# Binding a chalcone isomerase family protein with a 64-residue minibinder: a mutation-by-mutation walkthrough

The surface covered here is a ridge of exposed hydrophobic side chains, several of them aromatic, running along a strand and the loop beside it. Charged residues flank it, some on a neighbouring helix. The target is a chalcone isomerase family protein from Pseudomonadota, and the sequence may be one domain of it.

Target sequence: MKNFRACCLALIFLTLSAAAAPRAQAAQLAGVTMPDTESLGAQTLTLNGIGLRTFSFLHVHVYVAALYLPQPMTSASSILQSTAPKILWLHFLRNVSVSEVRKSWKKSLIANCVAPCTLSNAELDSFLATLKPVTAGENVEFIFSGQGLTAYENGQAAGHVNNPQMAQLVLAVFIGPHVDAPNLKTELLGGH

Starting minibinder: MEFEIRLVRYDPKNPKKSIFEVESSDSSGSMYLSAEEIVKNAKKYGGEKMVKRALKKIKEALSQ

Co-folded model of the target and the binder:
Amino acid sequence: MKNFRACCLALIFLTLSAAAAPRAQAAQLAGVTMPDTESLGAQTLTLNGIGLRTFSFLHVHVYVAALYLPQPMTSASSILQSTAPKILWLHFLRNVSVSEVRKSWKKSLIANCVAPCTLSNAELDSFLATLKPVTAGENVEFIFSGQGLTAYENGQAAGHVNNPQMAQLVLAVFIGPHVDAPNLKTELLGGH
Amino acid sequence: MEFEIRLVRYDPKNPKKSIFEVESSDSSGSMYLSAEEIVKNAKKYGGEKMVKRALKKIKEALSQ
């Protein structure tokens, strides 16, 4: 199983054909490139949507987000209720302090914790306490399952939540019924 | 649309790099922006009227 890119290099130089080596497809937004697929164990997830988070009518660029699913989906409620694996990848375009992150997230978590959500303020605050500041160029990855979520910051484990409601609620901050960034939600669901 | 600006860190060597906390009526939470970031984005997305408002808010924040 050699990925025979050396062999294809010679052909690429000679033919310049549309049939040159298949390229990994990628989406690009705000100078950030996101691959069309992500591996999760033996599974392959596909890019469902890519979006830009901005702050205020000043349109300050905050991060590019990419949502990866086993198959394309446009219904936020169906995605949120699914126990299938999901990846949400964030690439930050600016520094964000912990105080900036926690204030915004707490409001969003509360707003999207609607019935049958039974999470207490103490549980929300416990999650918020795990959030760390980010610097421009850093990546944050959320891996969702039916059992919970795992967060990575620049490839290092940053937290794990073994609570299905909390995992669903974290995703709902981005695609839920009461998002702070409705344009980002639309983009993550594959719209424009 | 309304925004409020509060000084967080003054940079005496490069005052346009001074950092402000910005709150906006159309977003939850706040963000730390330099004076030059505020003015640049205000000009790009809000034109000269927004630039004047931003400069006034920055000037007021610097005087506190």

On the target, the ridge is Phe55, Phe57, Leu58, His59 and Val60. Around it lie Arg53, Arg94, Lys103, Lys107 and Asp180. In the starting model, the binder's Met1, Phe3 and Met50 touched Phe57, Val22 and Met31 covered Phe55, and Tyr45 sat against Leu58 and His59. Binder Glu37 paired with Arg94.

Binding effects were predicted by scoring interfaces that a model had generated; nothing here was measured. Each variant is compared with the best design so far, which at first is the starting minibinder.

## 1. S30N and Y45F

This variant combined S30N, in a binder loop, with Y45F, on the first helix. Predicted binding was weaker, so neither mutation was kept. Ser30 had made only slight contact with target Phe55, Glu100 and Lys103, while Tyr45 had packed against Leu58 and His59. Neither new side chain could be placed reliably, so the model doesn't show what replaced those contacts. Phe45 lacks tyrosine's hydroxyl, which may have mattered, but the two mutations can't be separated here.

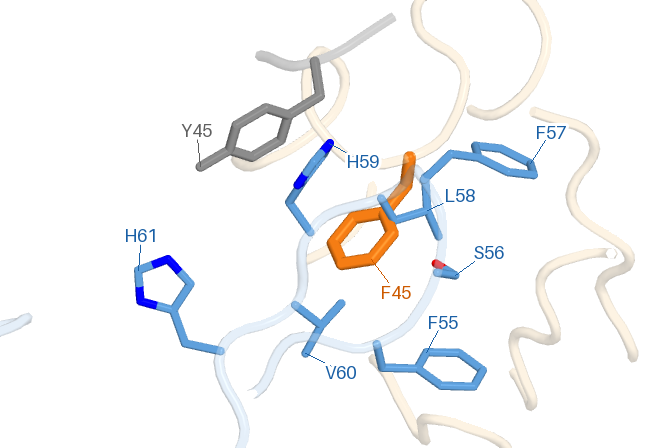
Close-up of Y45F near target Phe57, Leu58 and His59, with the variant laid onto the earlier design's pose; the old side chain is gray, the new one orange and the target's residues blue. Dashes in these pictures mark polar contacts in a single prediction; the text counts only contacts that most of the models share.

## 2. S27D

The mutation S27D, in the loop after the binder's second strand, was predicted to be helpful, and it became part of the best design so far. Ser27 had touched Phe55 and hydrogen-bonded to the backbone of target Ser56. Asp27 kept both contacts and added a salt bridge with Arg53. That new charge pairing probably accounts for the gain, even though target Asp180, also negative, lies close by.

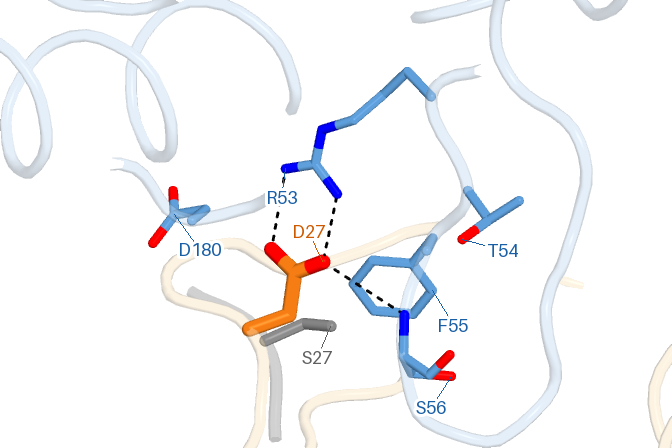
Close-up of S27D with target Arg53, Phe55, Ser56 and Asp180.

## 3. E23L

Next came E23L, on the second strand. The modelled interface deteriorated, and Glu23 stayed. Glu23 had formed a salt bridge with target Lys103; Leu23 made no lasting contact with the target. A nonpolar side chain can't pair with a lysine, which is the likeliest reason for the loss. Nearby, Asp27 also lost its hydrogen bond to the Ser56 backbone.

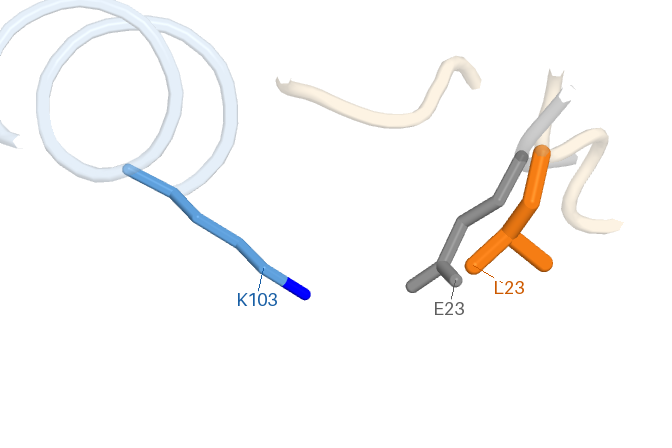
Close-up of E23L with target Lys103.

## 4. E37D

On the first helix, E37D shortened an acidic side chain without changing its charge. Predicted binding was much weaker, and the mutation was dropped. Yet the model still showed the salt bridge with target Arg94, now made by Asp37. The listed contacts therefore don't explain so large a drop. Aspartate's shorter reach may make the pairing harder to hold, but that is only a guess.

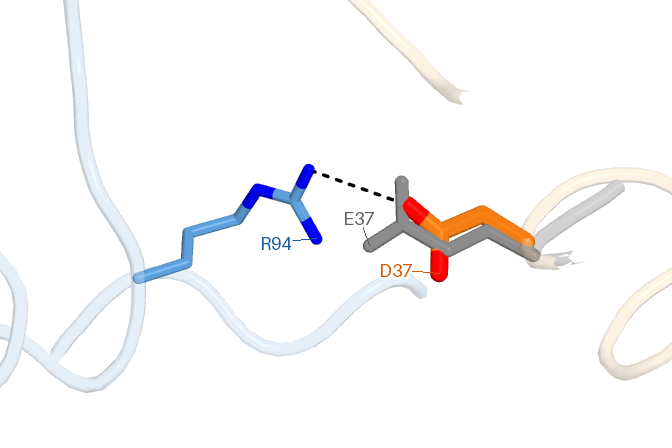
Close-up of E37D with target Arg94.

## 5. S28L

S28L placed a larger, greasy side chain in the binder's loop. It was predicted to be harmful, and Ser28 was retained. Ser28 had rested against Lys107 and hydrogen-bonded to Asp180 through both its side chain and its backbone. Leu28 lay against Lys107 and Asp180, and its backbone bonded to Lys107 instead. Leucine's side chain can't hydrogen-bond, so it probably suits this charged corner of the target poorly.

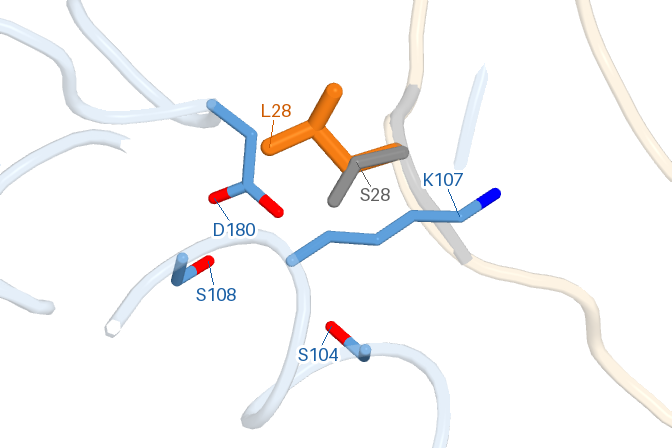
Close-up of S28L with target Lys107 and Asp180.

## 6. D27Y

D27Y swapped the loop's aspartate for a large aromatic residue. The modelled interface became far worse, and Asp27 remained. Tyr27 still lay against target Arg53 and Phe55, but the salt bridge with Arg53 and the hydrogen bond to the Ser56 backbone were gone. Binder Ser24 and Asp26 picked up hydrogen bonds to Ser56, while Glu23 lost its salt bridge with Lys103. Losing the negative charge opposite Arg53 is a plausible cause.

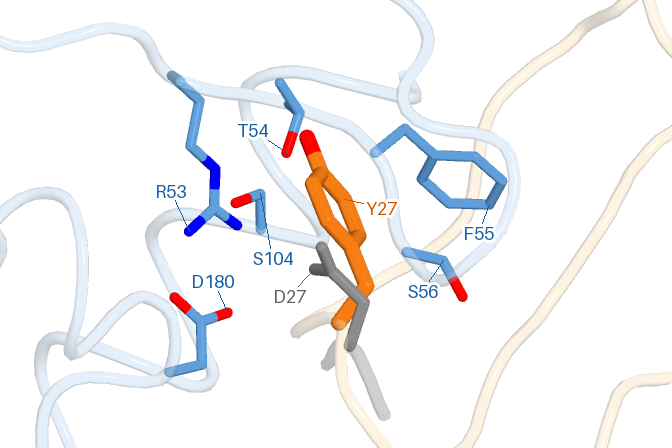
Close-up of D27Y with target Arg53, Phe55, Ser56 and Asp180.

## 7. E37Y and M50W

Two helix positions changed together: E37Y on the first helix and M50W on the second. Predicted binding was much weaker, and both mutations were discarded. Tyr37 gave up the salt bridge with target Arg94 and sat against Val60 instead. Trp50 stayed on Phe57 but lost Met50's contact with Leu58. The missing charge opposite Arg94 may well have hurt, though the pair doesn't reveal how much each mutation contributed.

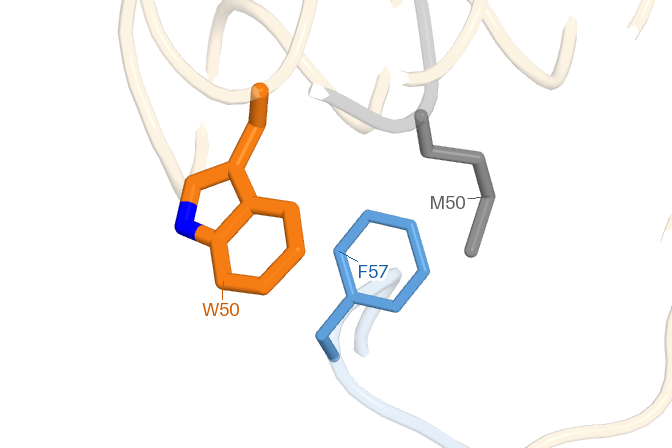
Close-up of M50W with target Phe57, with the old binder laid onto the new pose.

## 8. D27E and Y45F

Here D27E, which lengthened the loop's acidic side chain, was paired with Y45F on the first helix. The combination was predicted to be very harmful, and the best design so far stood. Neither Glu27 nor Phe45 could be placed with confidence, so the fate of the contacts to Arg53, Phe55 and Ser56, or to Leu58 and His59, is unclear. Glutamate keeps the negative charge, so charge alone may not be enough at position 27. With two mutations at once, that stays tentative.

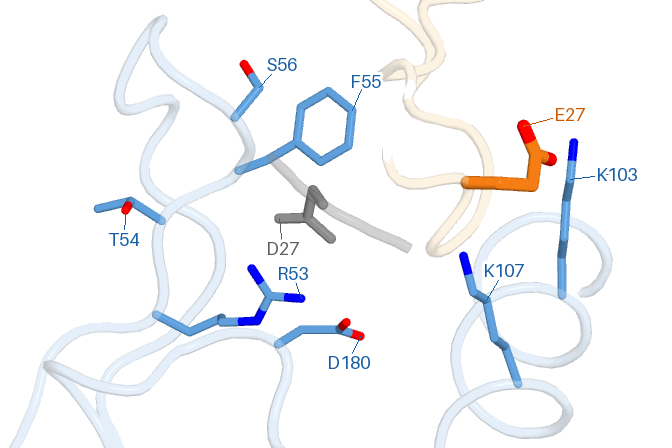
Close-up of D27E near target Arg53, Phe55, Ser56 and Asp180, with the variant laid onto the earlier design's pose.

## 9. V22Q

V22Q put a polar side chain on the second strand, facing the ridge. Predicted binding dropped sharply, and Val22 was kept. Val22 had packed against target Phe55, whereas Gln22 had no dependable position in the model. A polar amide is probably a poor match for an aromatic, nonpolar neighbour.

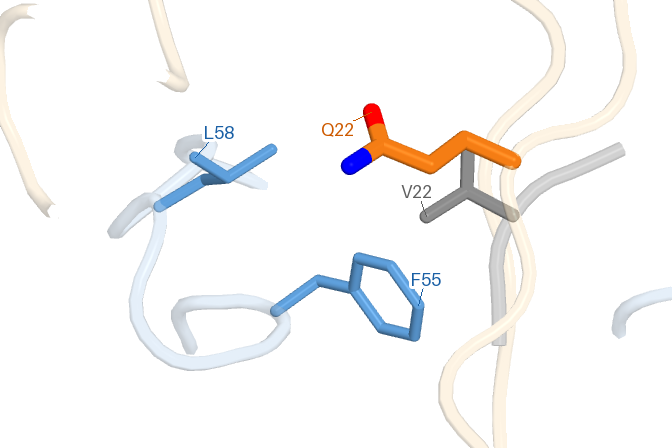
Close-up of V22Q near target Phe55 and Leu58, with the variant laid onto the earlier design's pose.

## 10. D27S and Y32K

This variant returned position 27 to serine with D27S and added Y32K on the third strand. Together the mutations were predicted to be roughly neutral, and the best design so far was left unchanged. Ser27 kept its contacts with Phe55 and Ser56 but lost the salt bridge with Arg53. Lys32 kept the backbone hydrogen bonds to target Arg94 and Glu100, while Tyr32's packing on Ser97 and Glu100 and its bond to Ser99 disappeared. Since S27D had helped on its own, Y32K may have offset the cost of reversing it, but Y32K was not tested alone.

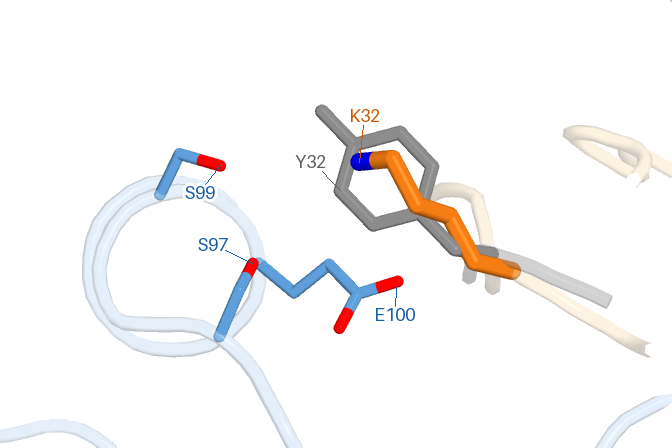
Close-up of Y32K with target Ser97, Ser99 and Glu100.

## 11. A42D

A42D introduced a negative charge on the first helix. The modelled interface deteriorated badly, and Ala42 stayed. Ala42 had only grazed target Leu58; Asp42 pressed against it. Tyr45 lost its own contact with Leu58, and Tyr32 lost those with Ser97 and Ser99. A charged group beside a leucine is an unfavourable pairing, which probably contributed.

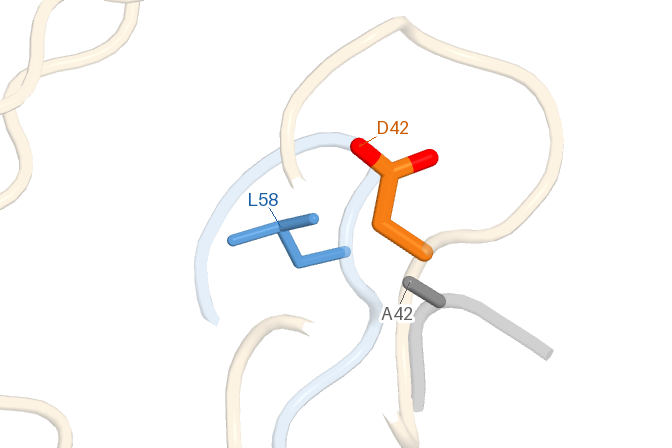
Close-up of A42D with target Leu58.

## 12. M50I

On the second helix, M50I exchanged one nonpolar side chain for another. Predicted binding was stronger, and Ile50 was carried forward. Like Met50, Ile50 packed against target Phe57 and Leu58. Elsewhere, Ser28 lost a backbone hydrogen bond to Asp180, and Tyr32 lost contacts with Ser97 and Ser99. The contacts don't account for the improvement; they show only that the nonpolar character this spot had was preserved.

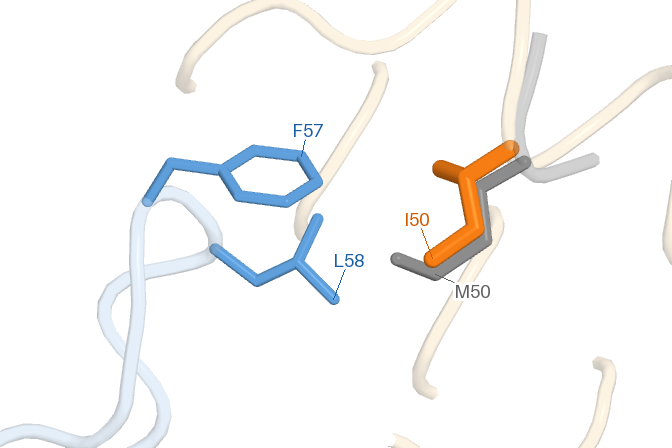
Close-up of M50I with target Phe57 and Leu58.

## 13. G29P

G29P placed a proline in the binder's contact loop. It was predicted to be very harmful, and Gly29 was retained. Gly29 had made only light contact with target Phe55, Lys103 and Ser104, and Pro29 could not be placed reliably. Proline is bulkier and much less flexible than glycine, so the loop may no longer have been able to keep its shape.

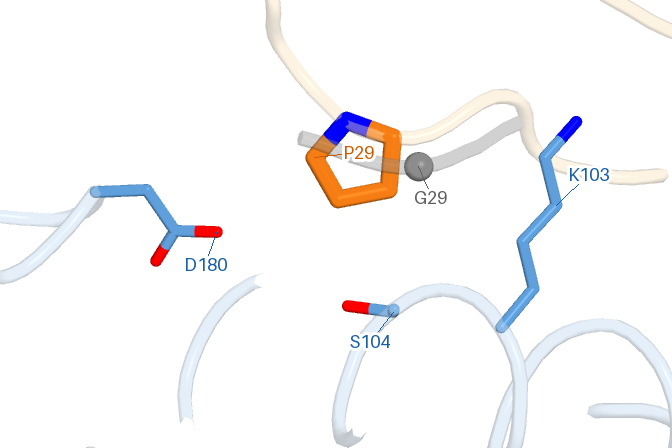
Close-up of G29P with target Lys103, Ser104 and Asp180.

## 14. D27N

D27N removed the charge at position 27 while barely changing the side chain's size. Predicted binding was far weaker, and Asp27 was kept. Asp27 had held a salt bridge with Arg53, a contact with Phe55 and a hydrogen bond to the Ser56 backbone; the model gave Asn27 no trustworthy placement. Asparagine is neutral, so it can't form that salt bridge, which probably explains part of the loss.

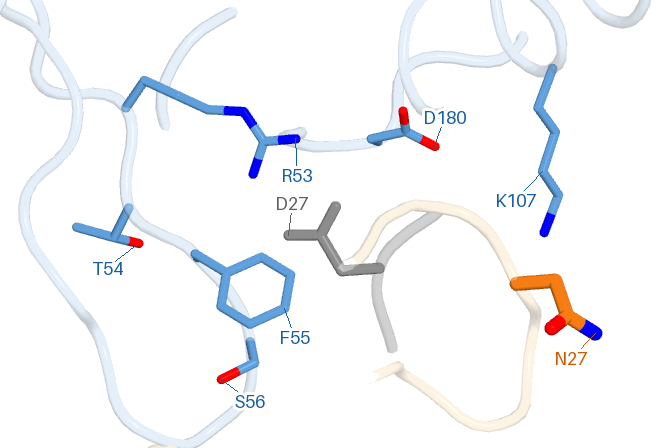
Close-up of D27N near target Arg53, Phe55, Ser56 and Asp180, with the variant laid onto the earlier design's pose.

## 15. M1I and K49E

This variant joined M1I, at the start of the chain, with K49E on the second helix. The modelled interface improved, and both mutations entered the best design so far. Ile1 packed against target Phe57 just as Met1 had. Position 49 had no lasting target contact before or after. The contacts therefore don't explain the gain, and it can't be assigned to either mutation.

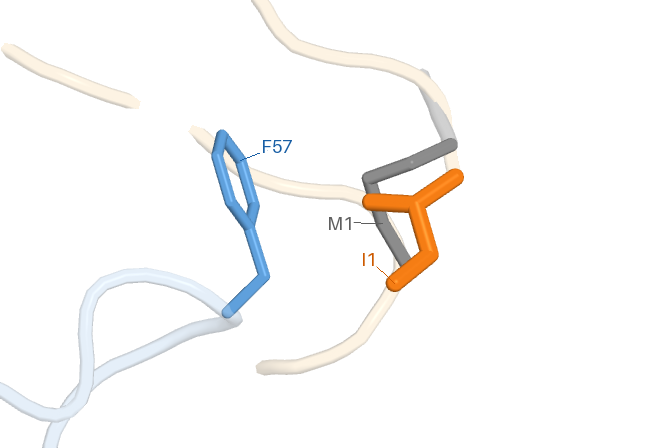
Close-up of M1I with target Phe57.

## 16. D27Y

D27Y came up again, now alongside Ile1, Glu49 and Ile50. Predicted binding was once more much weaker, and the mutation was rejected. Tyr27 touched Arg53 and Phe55 but again lacked the salt bridge and the hydrogen bond to the Ser56 backbone. Asp26 lost its bond to the Phe57 backbone, and Ile50 its contact with Leu58. The loss of charge opposite Arg53 remains the simplest explanation, and the changed background did not rescue it.

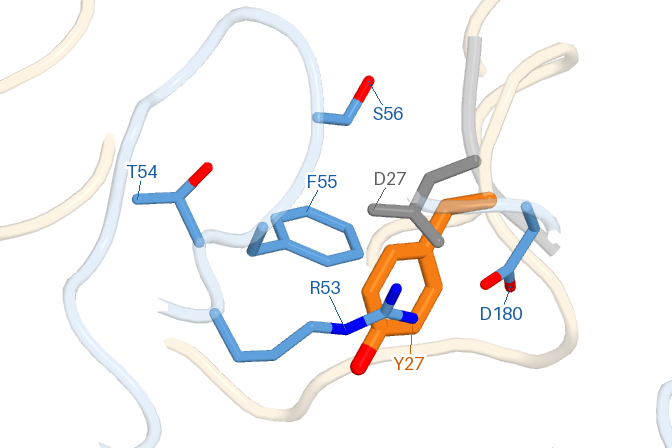
Close-up of D27Y with target Arg53, Phe55, Ser56 and Asp180.

## 17. D27Y and S28G

The same D27Y was then combined with S28G, which trimmed the neighbouring side chain. The pair was predicted to be harmful, though less so than D27Y alone, and the best design so far held. Tyr27 again rested on Arg53 and Phe55 without the salt bridge. Gly28 made only faint contact around Lys107 and Asp180, having lost serine's hydrogen bond to Asp180. The smaller glycine may have left more room for Tyr27, but S28G by itself was not tested.

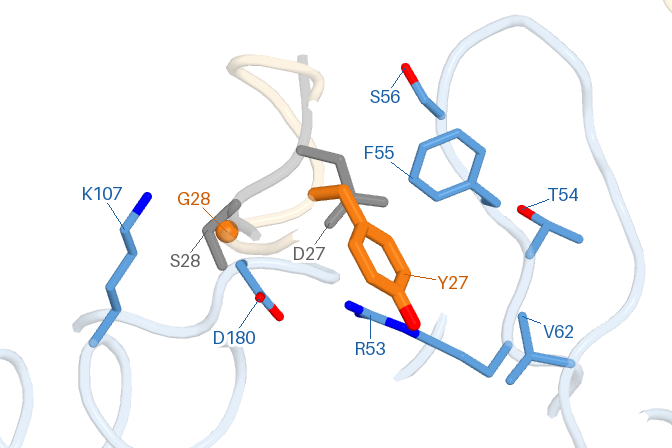
Close-up of D27Y and S28G with target Arg53, Phe55, Ser56, Lys107 and Asp180.

## 18. Y45Q

Y45Q replaced the first helix's tyrosine with a polar, non-aromatic residue. The modelled interface became far worse, and Tyr45 stayed. Tyr45 had packed on target His59. Gln45 touched both Leu58 and His59 and even hydrogen-bonded to His59, but Asn41 lost its bond to the Leu58 backbone and Ile50 its contact with Leu58. The missing aromatic ring may be what mattered; a longer list of contacts at one position did not mean a better prediction.

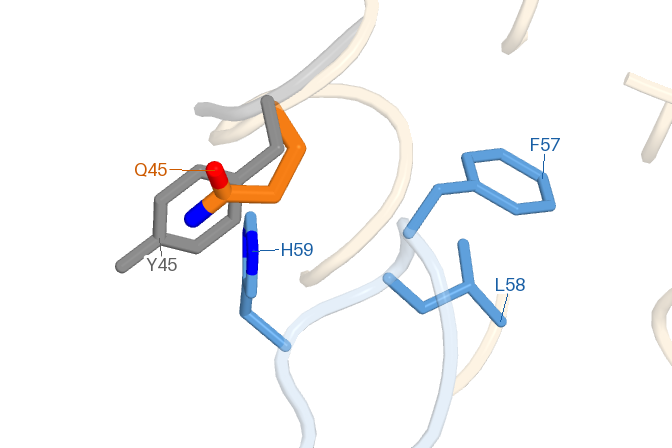
Close-up of Y45Q with target Leu58 and His59.

## The final design

The overall best is the design from variant 15. It carries M1I, S27D, K49E and M50I, and its predicted binding is far stronger than the starting minibinder's.

Final sequence: IEFEIRLVRYDPKNPKKSIFEVESSDDSGSMYLSAEEIVKNAKKYGGEEIVKRALKKIKEALSQ

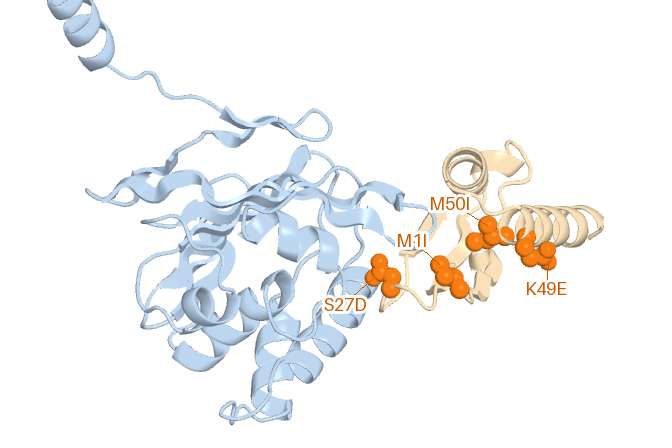
The whole final complex, with the target in pale blue, the binder in pale orange and the side chains that differ from the start as orange spheres.

## What this target wants from a binder

The predictions favor a nonpolar patch over the ridge, framed by well-placed charges. Binder positions 1, 3 and 50 cover Phe57, and position 22 covers Phe55. Isoleucine was favored at 50 and, with K49E alongside, at 1. Glutamine at 22 was strongly disfavored, as was a charge at 42, beside Leu58.

Position 27 calls for a compact, negatively charged side chain facing Arg53. Aspartate was favored over serine, asparagine and tyrosine; glutamate also fared badly, but only together with Y45F. Glutamate suits position 23, opposite Lys103, and position 37, opposite Arg94, where even aspartate was predicted to be much worse.

Tyrosine looks best at 45. Glutamine there was clearly disfavored, while phenylalanine was tried only in combinations, both of them worse. In the loop, the predictions favor keeping Gly29 rather than proline, and serine rather than leucine at 28, near Lys107 and Asp180. Position 32 remains open, since lysine there was tested only with D27S.